Interviewer: The target is a DUF7683 domain-containing protein from Gammaproteobacteria, with this sequence: MKHSVRAFYKATERLAFQIEIPAENFERLAVLMGWREPDDPIYEYELSDEQINSLEALIGRQLNSPDYLFFLSCSA

The starting nanobody is: QLQLVESGGGLVQAGGSMRLSCAASRNIRLYFLGWHRQAPGKQRELVAKIMGRYTAYADSVKGRFTISRDNTKNTVYLQMNSLKVEDTAVYYCAAVSFDTGESYWGQGTQVTVSS

Here is the predicted structure of the unmutated complex.
């Protein structure tokens, strides 16, 4: 089970970049997403500004920009 | 292949309202959706788009047009209020695949605004 953050340009709707979240961060990721059910981690989520800001702290990178929309994706 | 079919176009008087519908053959949650239009002799232009919770509009229609969707009916809508003669165009439904970036287009529906 792998999680990635995907950023899409608002203007062009194209993928700008994708970052895999290291598996060691799963517990912190689950807390910031508010997951409570066993299947919650497998769904696609549109990330709020608050969630993106928390995710930046978790992975140690600046990501947020008014030019992007962010989604959290899960792959096997 | 995603298929998109527009409906709801026709003739309307200036100041009137009209709602366009676009029925999709597949789950629209997997796509970014939008409406474009092409007036005679003009290039096709973006009118409105919806990407998750984000919506954006051309300046010429802002405040008058509203894009929305109903995921249970696999349908996207364009509510057009306070119509002007310059809104006369063929309106196209468009989708961009979330995963592949491929674009899909409907065949268009004519909207004619008479004064």
């Amino acid at each position: 089970m792998k999680h990635s953050v995907r950023a899409f340009y608002k203007a062009t709707e194209r993928l700008a970049f994708q970052i895999e979240i290291p598996a060691e961060n799963f517990e912190r990721l689950a807390v910031l997403m508010g997951w409570r059910e066993p299947d919650d981690p497998i769904y696609e989520y549109e990330l709020s500004d608050e969630q993106i800001n928390s995710l930046e702290a978790l992975i140690g990178r600046q990501l947020n920009s008014p030019d992007y929309l962010f989604f959290l994706s899960c792959s096997a | 292949q995603l298929q998109l079919v527009e409906s709801g176009g026709g003739l309307v008087q200036a100041g009137g309202s009209m709602r366009l519908s676009c029925a999709a053959s597949r789950n629209i949650r997997l796509y970014f959706l939008g409406w474009h239009r092409q007036a005679p002799g003009k290039q096709r232009e973006l009118v409105a788009k919806i990407m998750g919770r984000y919506t954006a509009y051309a300046d010429s229609v802002k405040g008058r047009f509203t894009i929305s969707r109903d995921n249970t009916k696999n349908t996207v809508y364009l509510q057009m209020n306070s119509l002007k003669v310059e809104d006369t165009a063929v309106y196209y439904c468009a989708a961009v695949s979330f995963d592949t970036g491929e674009s899909y287009w409907g065949q268009g529906t004519q909207v004619t605004v008479s004064s």

Designer: All the structures and binding effects we discuss are computed predictions, not measurements.

Interviewer: Numbering each chain sequentially, the first step is Met51Arg in the binder's CDR2. Is this variant predicted to hold the target as well as the starting baseline?

Designer: No, far less well. Met51 lies against the target's Lys10, Glu13 and Leu69, but with arginine no reliable bound arrangement emerges. A positive charge probably fits poorly beside Lys10 and the nonpolar Leu69, even with Glu13 nearby. Met51 stays.

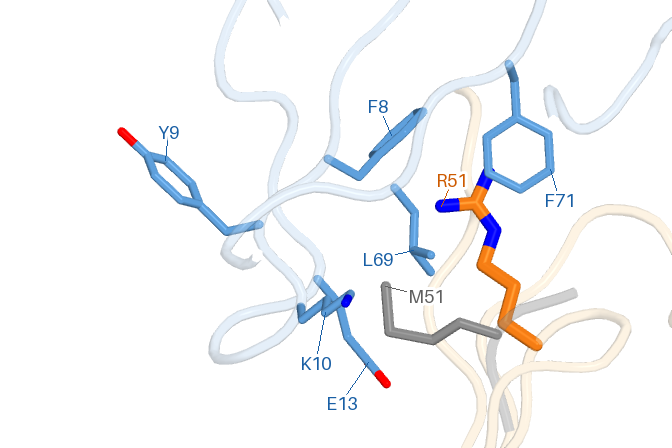
Met51Arg overlaid on the baseline pose, with the old side chain gray, the new one orange and target residues, including Lys10, Glu13 and Leu69, blue. The close-ups each come from a single predicted structure, whose polar contacts are dashed; some don't hold up in repeat predictions, and the text doesn't count them.

Interviewer: Sum up what Arg53Ser, also in CDR2, means for binding.

Designer: Enhanced binding is predicted. Arginine rests against the target's Glu46, making a salt bridge and a backbone hydrogen bond to it. Serine keeps the backbone bond and trades the salt bridge for a hydrogen bond. It may engage Glu46 without the cost of immobilising a long, flexible side chain. Ser53 joins the baseline.

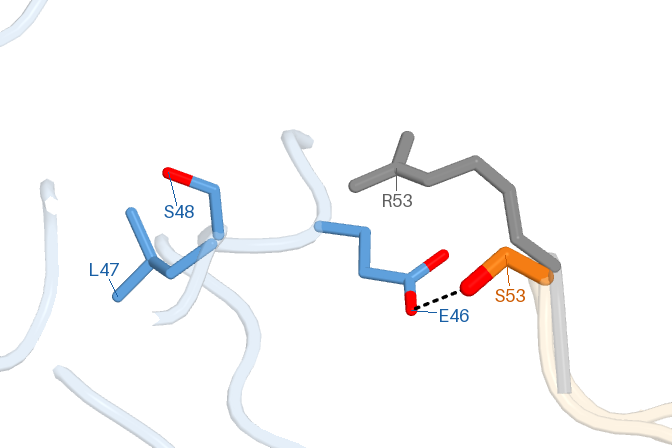
Arg53Ser beside target residues Glu46, Leu47 and Ser48.

Interviewer: What is the expected outcome of Ser53Asp relative to that baseline?

Designer: Likely impaired binding. The backbone hydrogen bond to the target's Glu46 survives, but serine's additional bond gives way to a negative charge close to the glutamate. Repulsion is the natural explanation, and serine is kept.

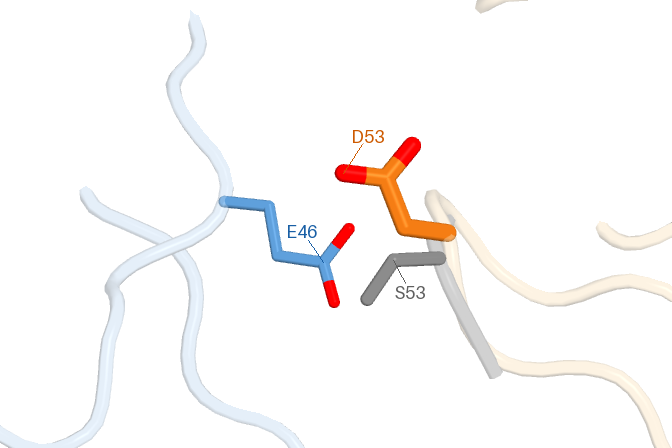
Ser53Asp beside the target's Glu46.

Interviewer: In CDR1, does Phe32Arg hold on as well as the baseline?

Designer: No, its predicted hold is much weaker. Phe32 nestles against the target's Phe8, Glu13 and Phe71, whereas the arginine variant cannot be placed with confidence. A flexible, charged side chain is presumably a poor substitute for a ring on this largely aromatic patch.

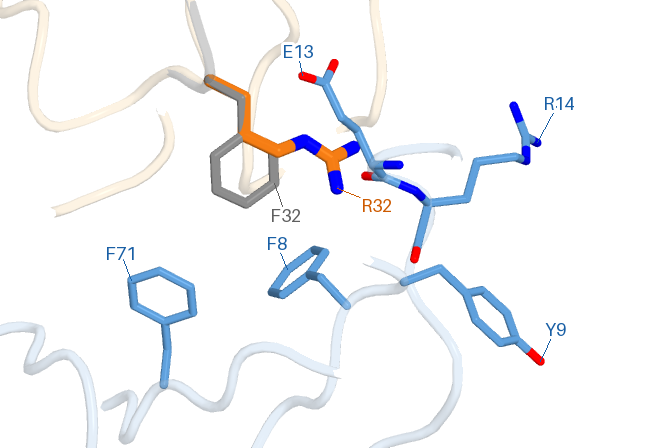
Phe32Arg overlaid on the baseline pose, near target residues Phe8, Glu13, Arg14 and Phe71.

Interviewer: What is the binding consequence of Lys49Leu in CDR2?

Designer: Greatly reduced binding is predicted. Lys49 hydrogen-bonds to the backbone of the target's Lys10 and Ala11 and leans on Glu13. Leucine's side chain cannot donate hydrogen bonds, which may be why this variant has no convincing docked position.

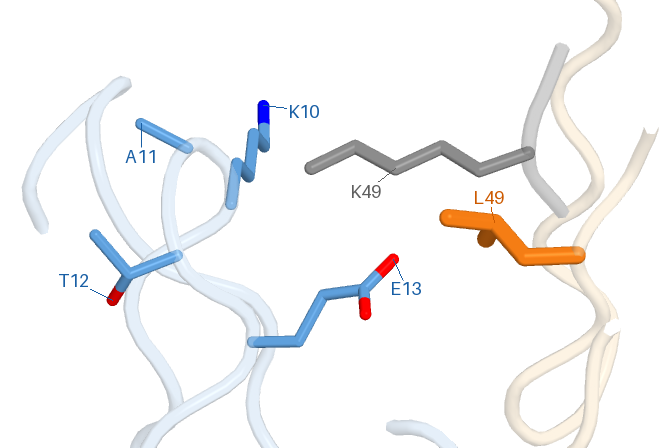
Lys49Leu with target residues Lys10, Ala11, Thr12 and Glu13.

Interviewer: How should Phe32Pro compare with the baseline?

Designer: Binding is likely to be severely impaired. The ring that meets the target's Phe8, Glu13 and Phe71 is gone, and the complex becomes uncertain. Proline has little reach and restricts the backbone, so both lost packing and a distorted CDR1 could contribute.

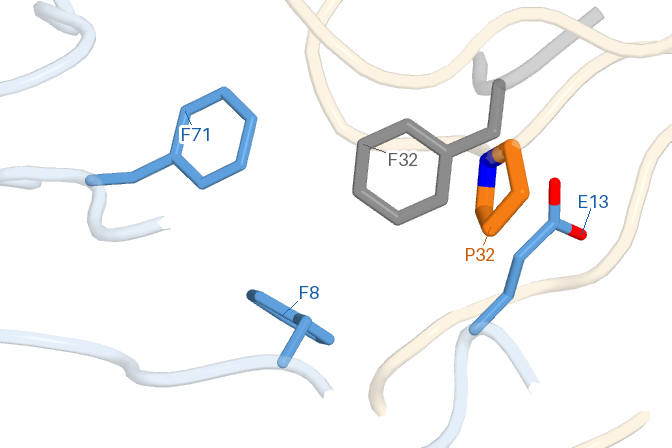
Phe32Pro with target residues Phe8, Glu13 and Phe71.

Interviewer: Does Ser103Glu, in CDR3, still hold the target as well?

Designer: Yes, about as well in the prediction. Neither serine nor glutamate makes lasting contact with the target, so the added charge seems to have little to act on. The baseline keeps Ser103.

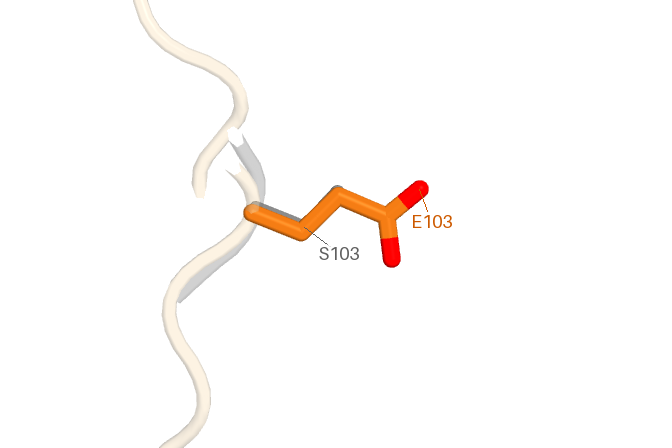
Ser103Glu, with no target residue close enough to be drawn.

Interviewer: Summarise the effect of Asp99Asn in the same loop.

Designer: Predicted binding is essentially unaltered. Asp99 forms a salt bridge with the target's Arg6, and the neutral asparagine makes a hydrogen bond to it instead. The charge therefore appears dispensable, though with nothing gained, Asp99 stays.

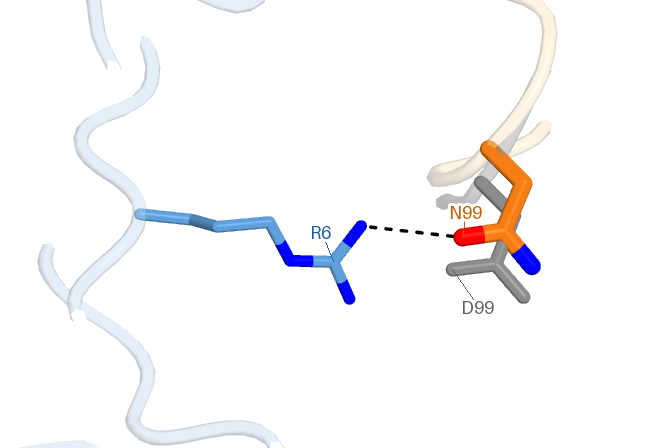
Asp99Asn beside the target's Arg6.

Interviewer: What do you expect from Tyr54Ala in CDR2?

Designer: Binding is likely to fall far below the baseline. Tyr54 lies against the target's Lys10 and Leu69, and with alanine there is no dependable bound structure. A broad ring can cover both leucine and the hydrocarbon stem of lysine, which a methyl group probably cannot reach.

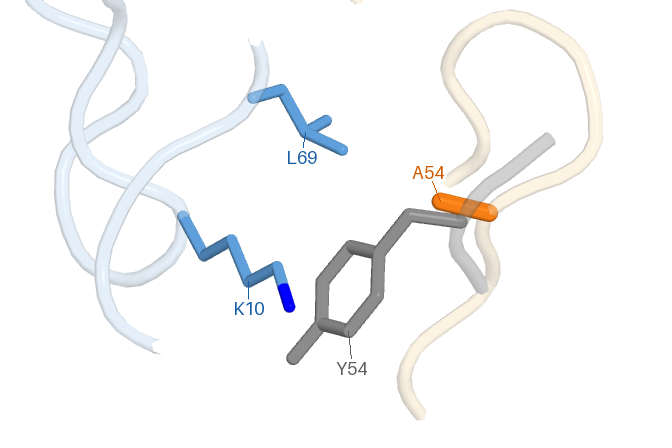
Tyr54Ala overlaid on the baseline pose, with target residues Lys10 and Leu69.

Interviewer: Does the binder keep its hold with Met51Ile?

Designer: No, it is predicted to hold far less well. Methionine's fit against the target's Lys10, Glu13 and Leu69 gives way to an uncertain placement. Isoleucine is also nonpolar, so I infer that shape matters: it branches near the backbone, whereas methionine is slender and flexible.

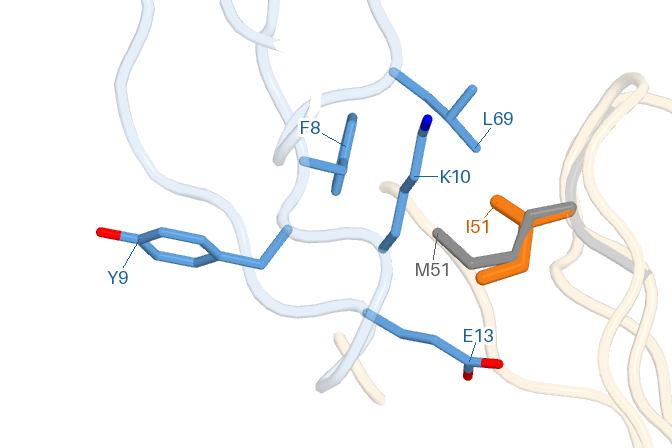
Met51Ile with target residues Phe8, Tyr9, Lys10, Glu13 and Leu69.

Interviewer: What does Phe98Pro in CDR3 do to binding?

Designer: It leaves computed binding about the same. Phe98 touches the target's Arg6, Phe8, Glu44 and Phe71, while proline touches only Phe8. The contacts alone don't explain why that loss costs so little. The replacement is not carried forward.

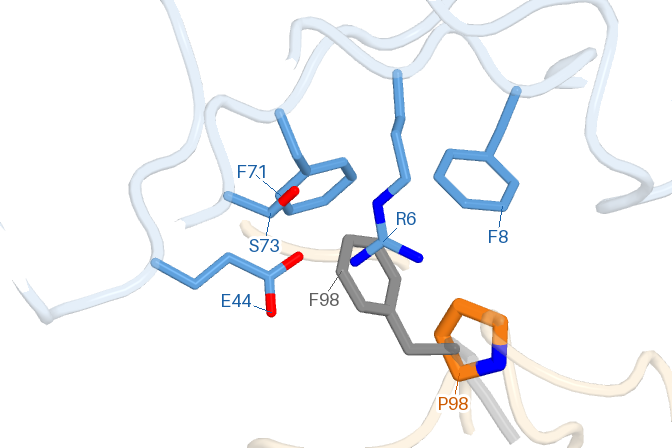
Phe98Pro with target residues Arg6, Phe8, Glu44, Phe71 and Ser73.

Interviewer: Give me the expected outcome of Gly101Asp, further along CDR3.

Designer: Likely impaired relative to the baseline. Gly101 has no stable target contact, and aspartate only grazes the target's Arg14, which doesn't account for the decline. Perhaps the loop needs glycine's backbone freedom. Gly101 remains.

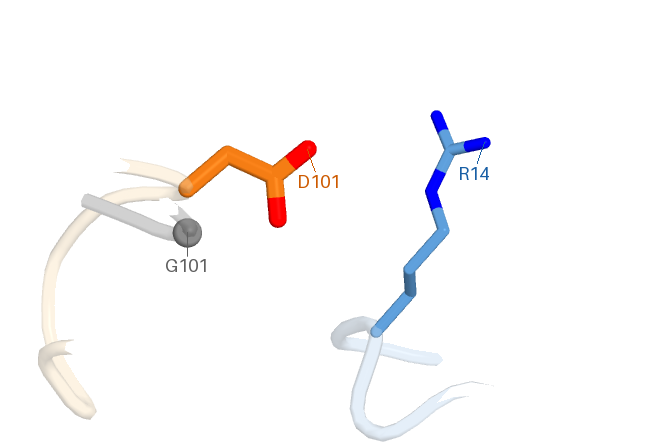
Gly101Asp near the target's Arg14.

Interviewer: Does Lys49Arg hold on as well as the baseline?

Designer: No, its modelled hold is weaker. Like lysine, arginine hydrogen-bonds to the backbone of the target's Lys10 and Ala11 and rests against Glu13, so the contacts leave the difference unexplained. Lysine's compact tip may simply suit that target loop better than arginine's broad, flat one.

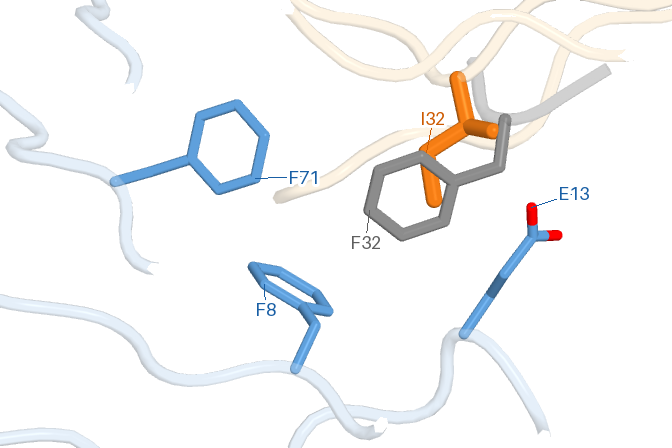
Phe32Ile with target residues Phe8, Glu13 and Phe71.

Interviewer: One step comes between Gly101Asp and Lys49Arg, made from the same baseline: Phe32Ile. What is its binding consequence?

Designer: Sharply reduced binding is predicted. Phenylalanine sits against the target's Phe8, Glu13 and Phe71, but the isoleucine variant finds no well-defined position. Being hydrophobic seems insufficient here without a flat ring. Neither Phe32Ile nor Lys49Arg is kept.

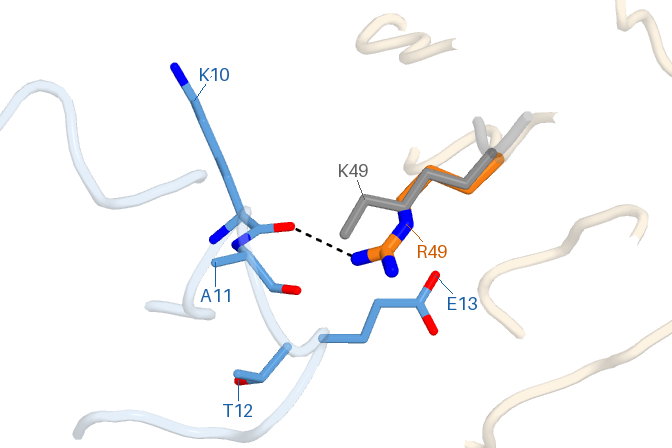
Lys49Arg with target residues Lys10, Ala11, Thr12 and Glu13.

Interviewer: How is Met51Tyr expected to compare with the baseline?

Designer: Likely much worse. Where methionine fits among the target's Lys10, Glu13 and Leu69, tyrosine yields no trustworthy complex. Its rigid ring may be too bulky. Taken with arginine and isoleucine, this suggests a site that prefers a narrow, uncharged, pliable side chain.

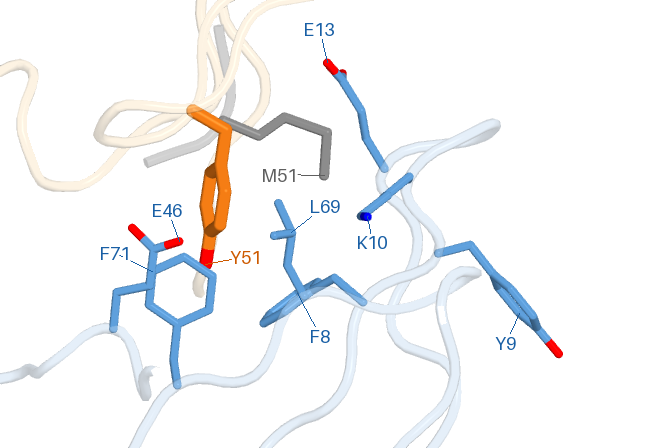
Met51Tyr overlaid on the baseline pose, with target residues including Lys10, Glu13, Leu69 and Phe71.

Interviewer: Does Asp99Trp still hold the target as well?

Designer: Yes, it is predicted to hold about as well. The salt bridge to the target's Arg6 is exchanged for packing against Arg6, Glu44 and Ser73. The broader contact may offset the lost charge pairing. The baseline retains aspartate.

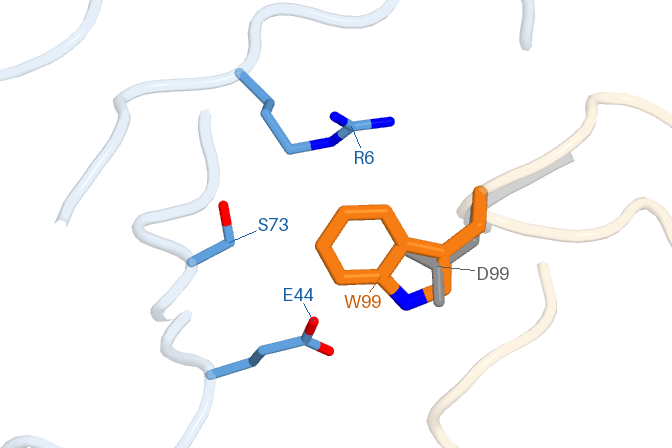
Asp99Trp with target residues Arg6, Glu44 and Ser73.

Interviewer: Sum up the consequence of Phe98Met.

Designer: Greatly enhanced binding is predicted. Methionine keeps phenylalanine's contacts with the target's Phe8 and Phe71, gives up the packing against Arg6 and Glu44, and gains a backbone hydrogen bond to Arg6. Elsewhere, the binder's Leu30 in CDR1 now meets the target's Glu44, while the binder's Lys49 no longer leans on the target's Glu13. A more flexible side chain may let the binder settle more comfortably against the target's strands. Met98 enters the baseline.

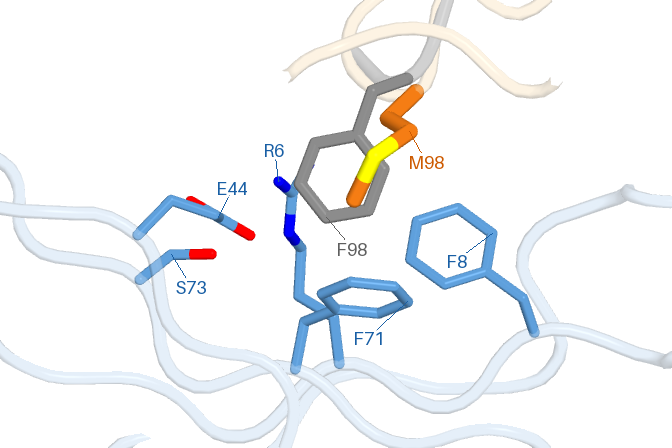
Phe98Met with target residues Arg6, Phe8, Glu44, Phe71 and Ser73.

Interviewer: What is the expected outcome of Phe32Trp against this baseline?

Designer: Likely impaired binding. Tryptophan keeps the contacts with the target's Phe8, Glu13 and Phe71 and adds a hydrogen bond to Glu13's backbone. The binder's Lys49 also gains a salt bridge to that glutamate, but Met98 loses its backbone bond to the target's Arg6. The larger ring may shift the binder enough to outweigh the gains, so Phe32 stays.

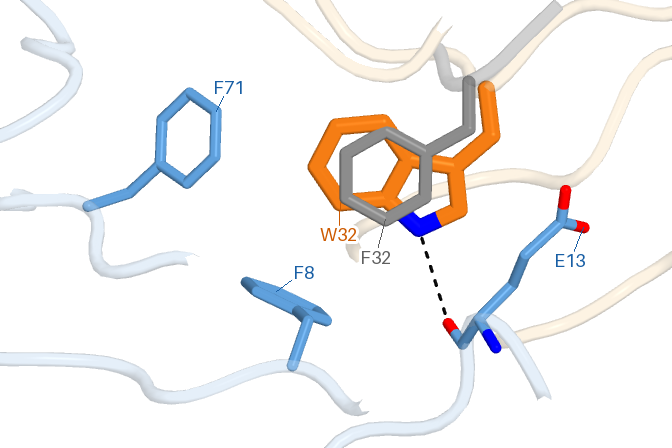
Phe32Trp with target residues Phe8, Glu13 and Phe71.

Interviewer: Which design comes out best overall?

Designer: Arg53Ser+Phe98Met, which is predicted to bind far better than the starting nanobody and has a confidently modelled interface. Its sequence is: QLQLVESGGGLVQAGGSMRLSCAASRNIRLYFLGWHRQAPGKQRELVAKIMGSYTAYADSVKGRFTISRDNTKNTVYLQMNSLKVEDTAVYYCAAVSMDTGESYWGQGTQVTVSS

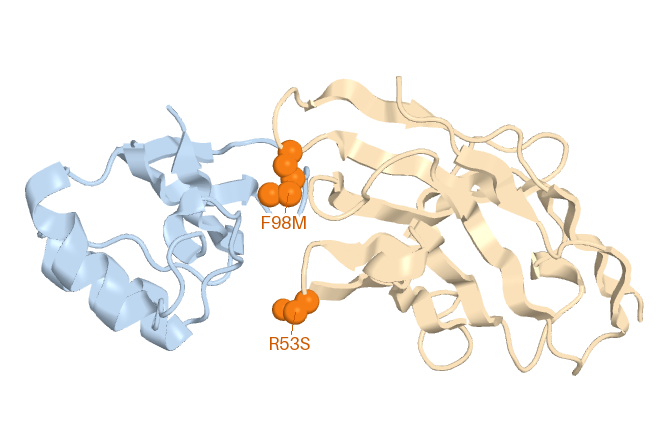
The whole final complex, with the target pale blue, the binder pale orange and the side chains of binder residues Ser53 and Met98 as orange spheres.

Interviewer: So what does this target want from a binder?

Designer: The predictions favor well-shaped nonpolar cover for the target's strand residues Phe8, Leu69 and Phe71. The binder's Phe32 and Met98 meet the aromatic pair, while its Met51 and Tyr54 cover the target's Leu69 and Lys10. Among the side chains tried, position 32 does best with phenylalanine, positions 51 and 98 with flexible methionine, and position 54 with tyrosine's ring intact.

At the target's loops, they favor specific polar partners: lysine at binder position 49 for the backbone of Lys10 and Ala11, and a small, neutral serine at 53 for Glu46. The binder's Leu30 adds contact with the target's Glu44. Binder positions 99 and 103 look tolerant, at least for the replacements tried while Phe98 is present.

In the binder, the predictions argue against aspartate at 53 or 101, leucine or arginine at 49, and trimming Tyr54 to alanine. They also warn against charged, branched or aromatic side chains at 51, and against removing or enlarging the ring at 32.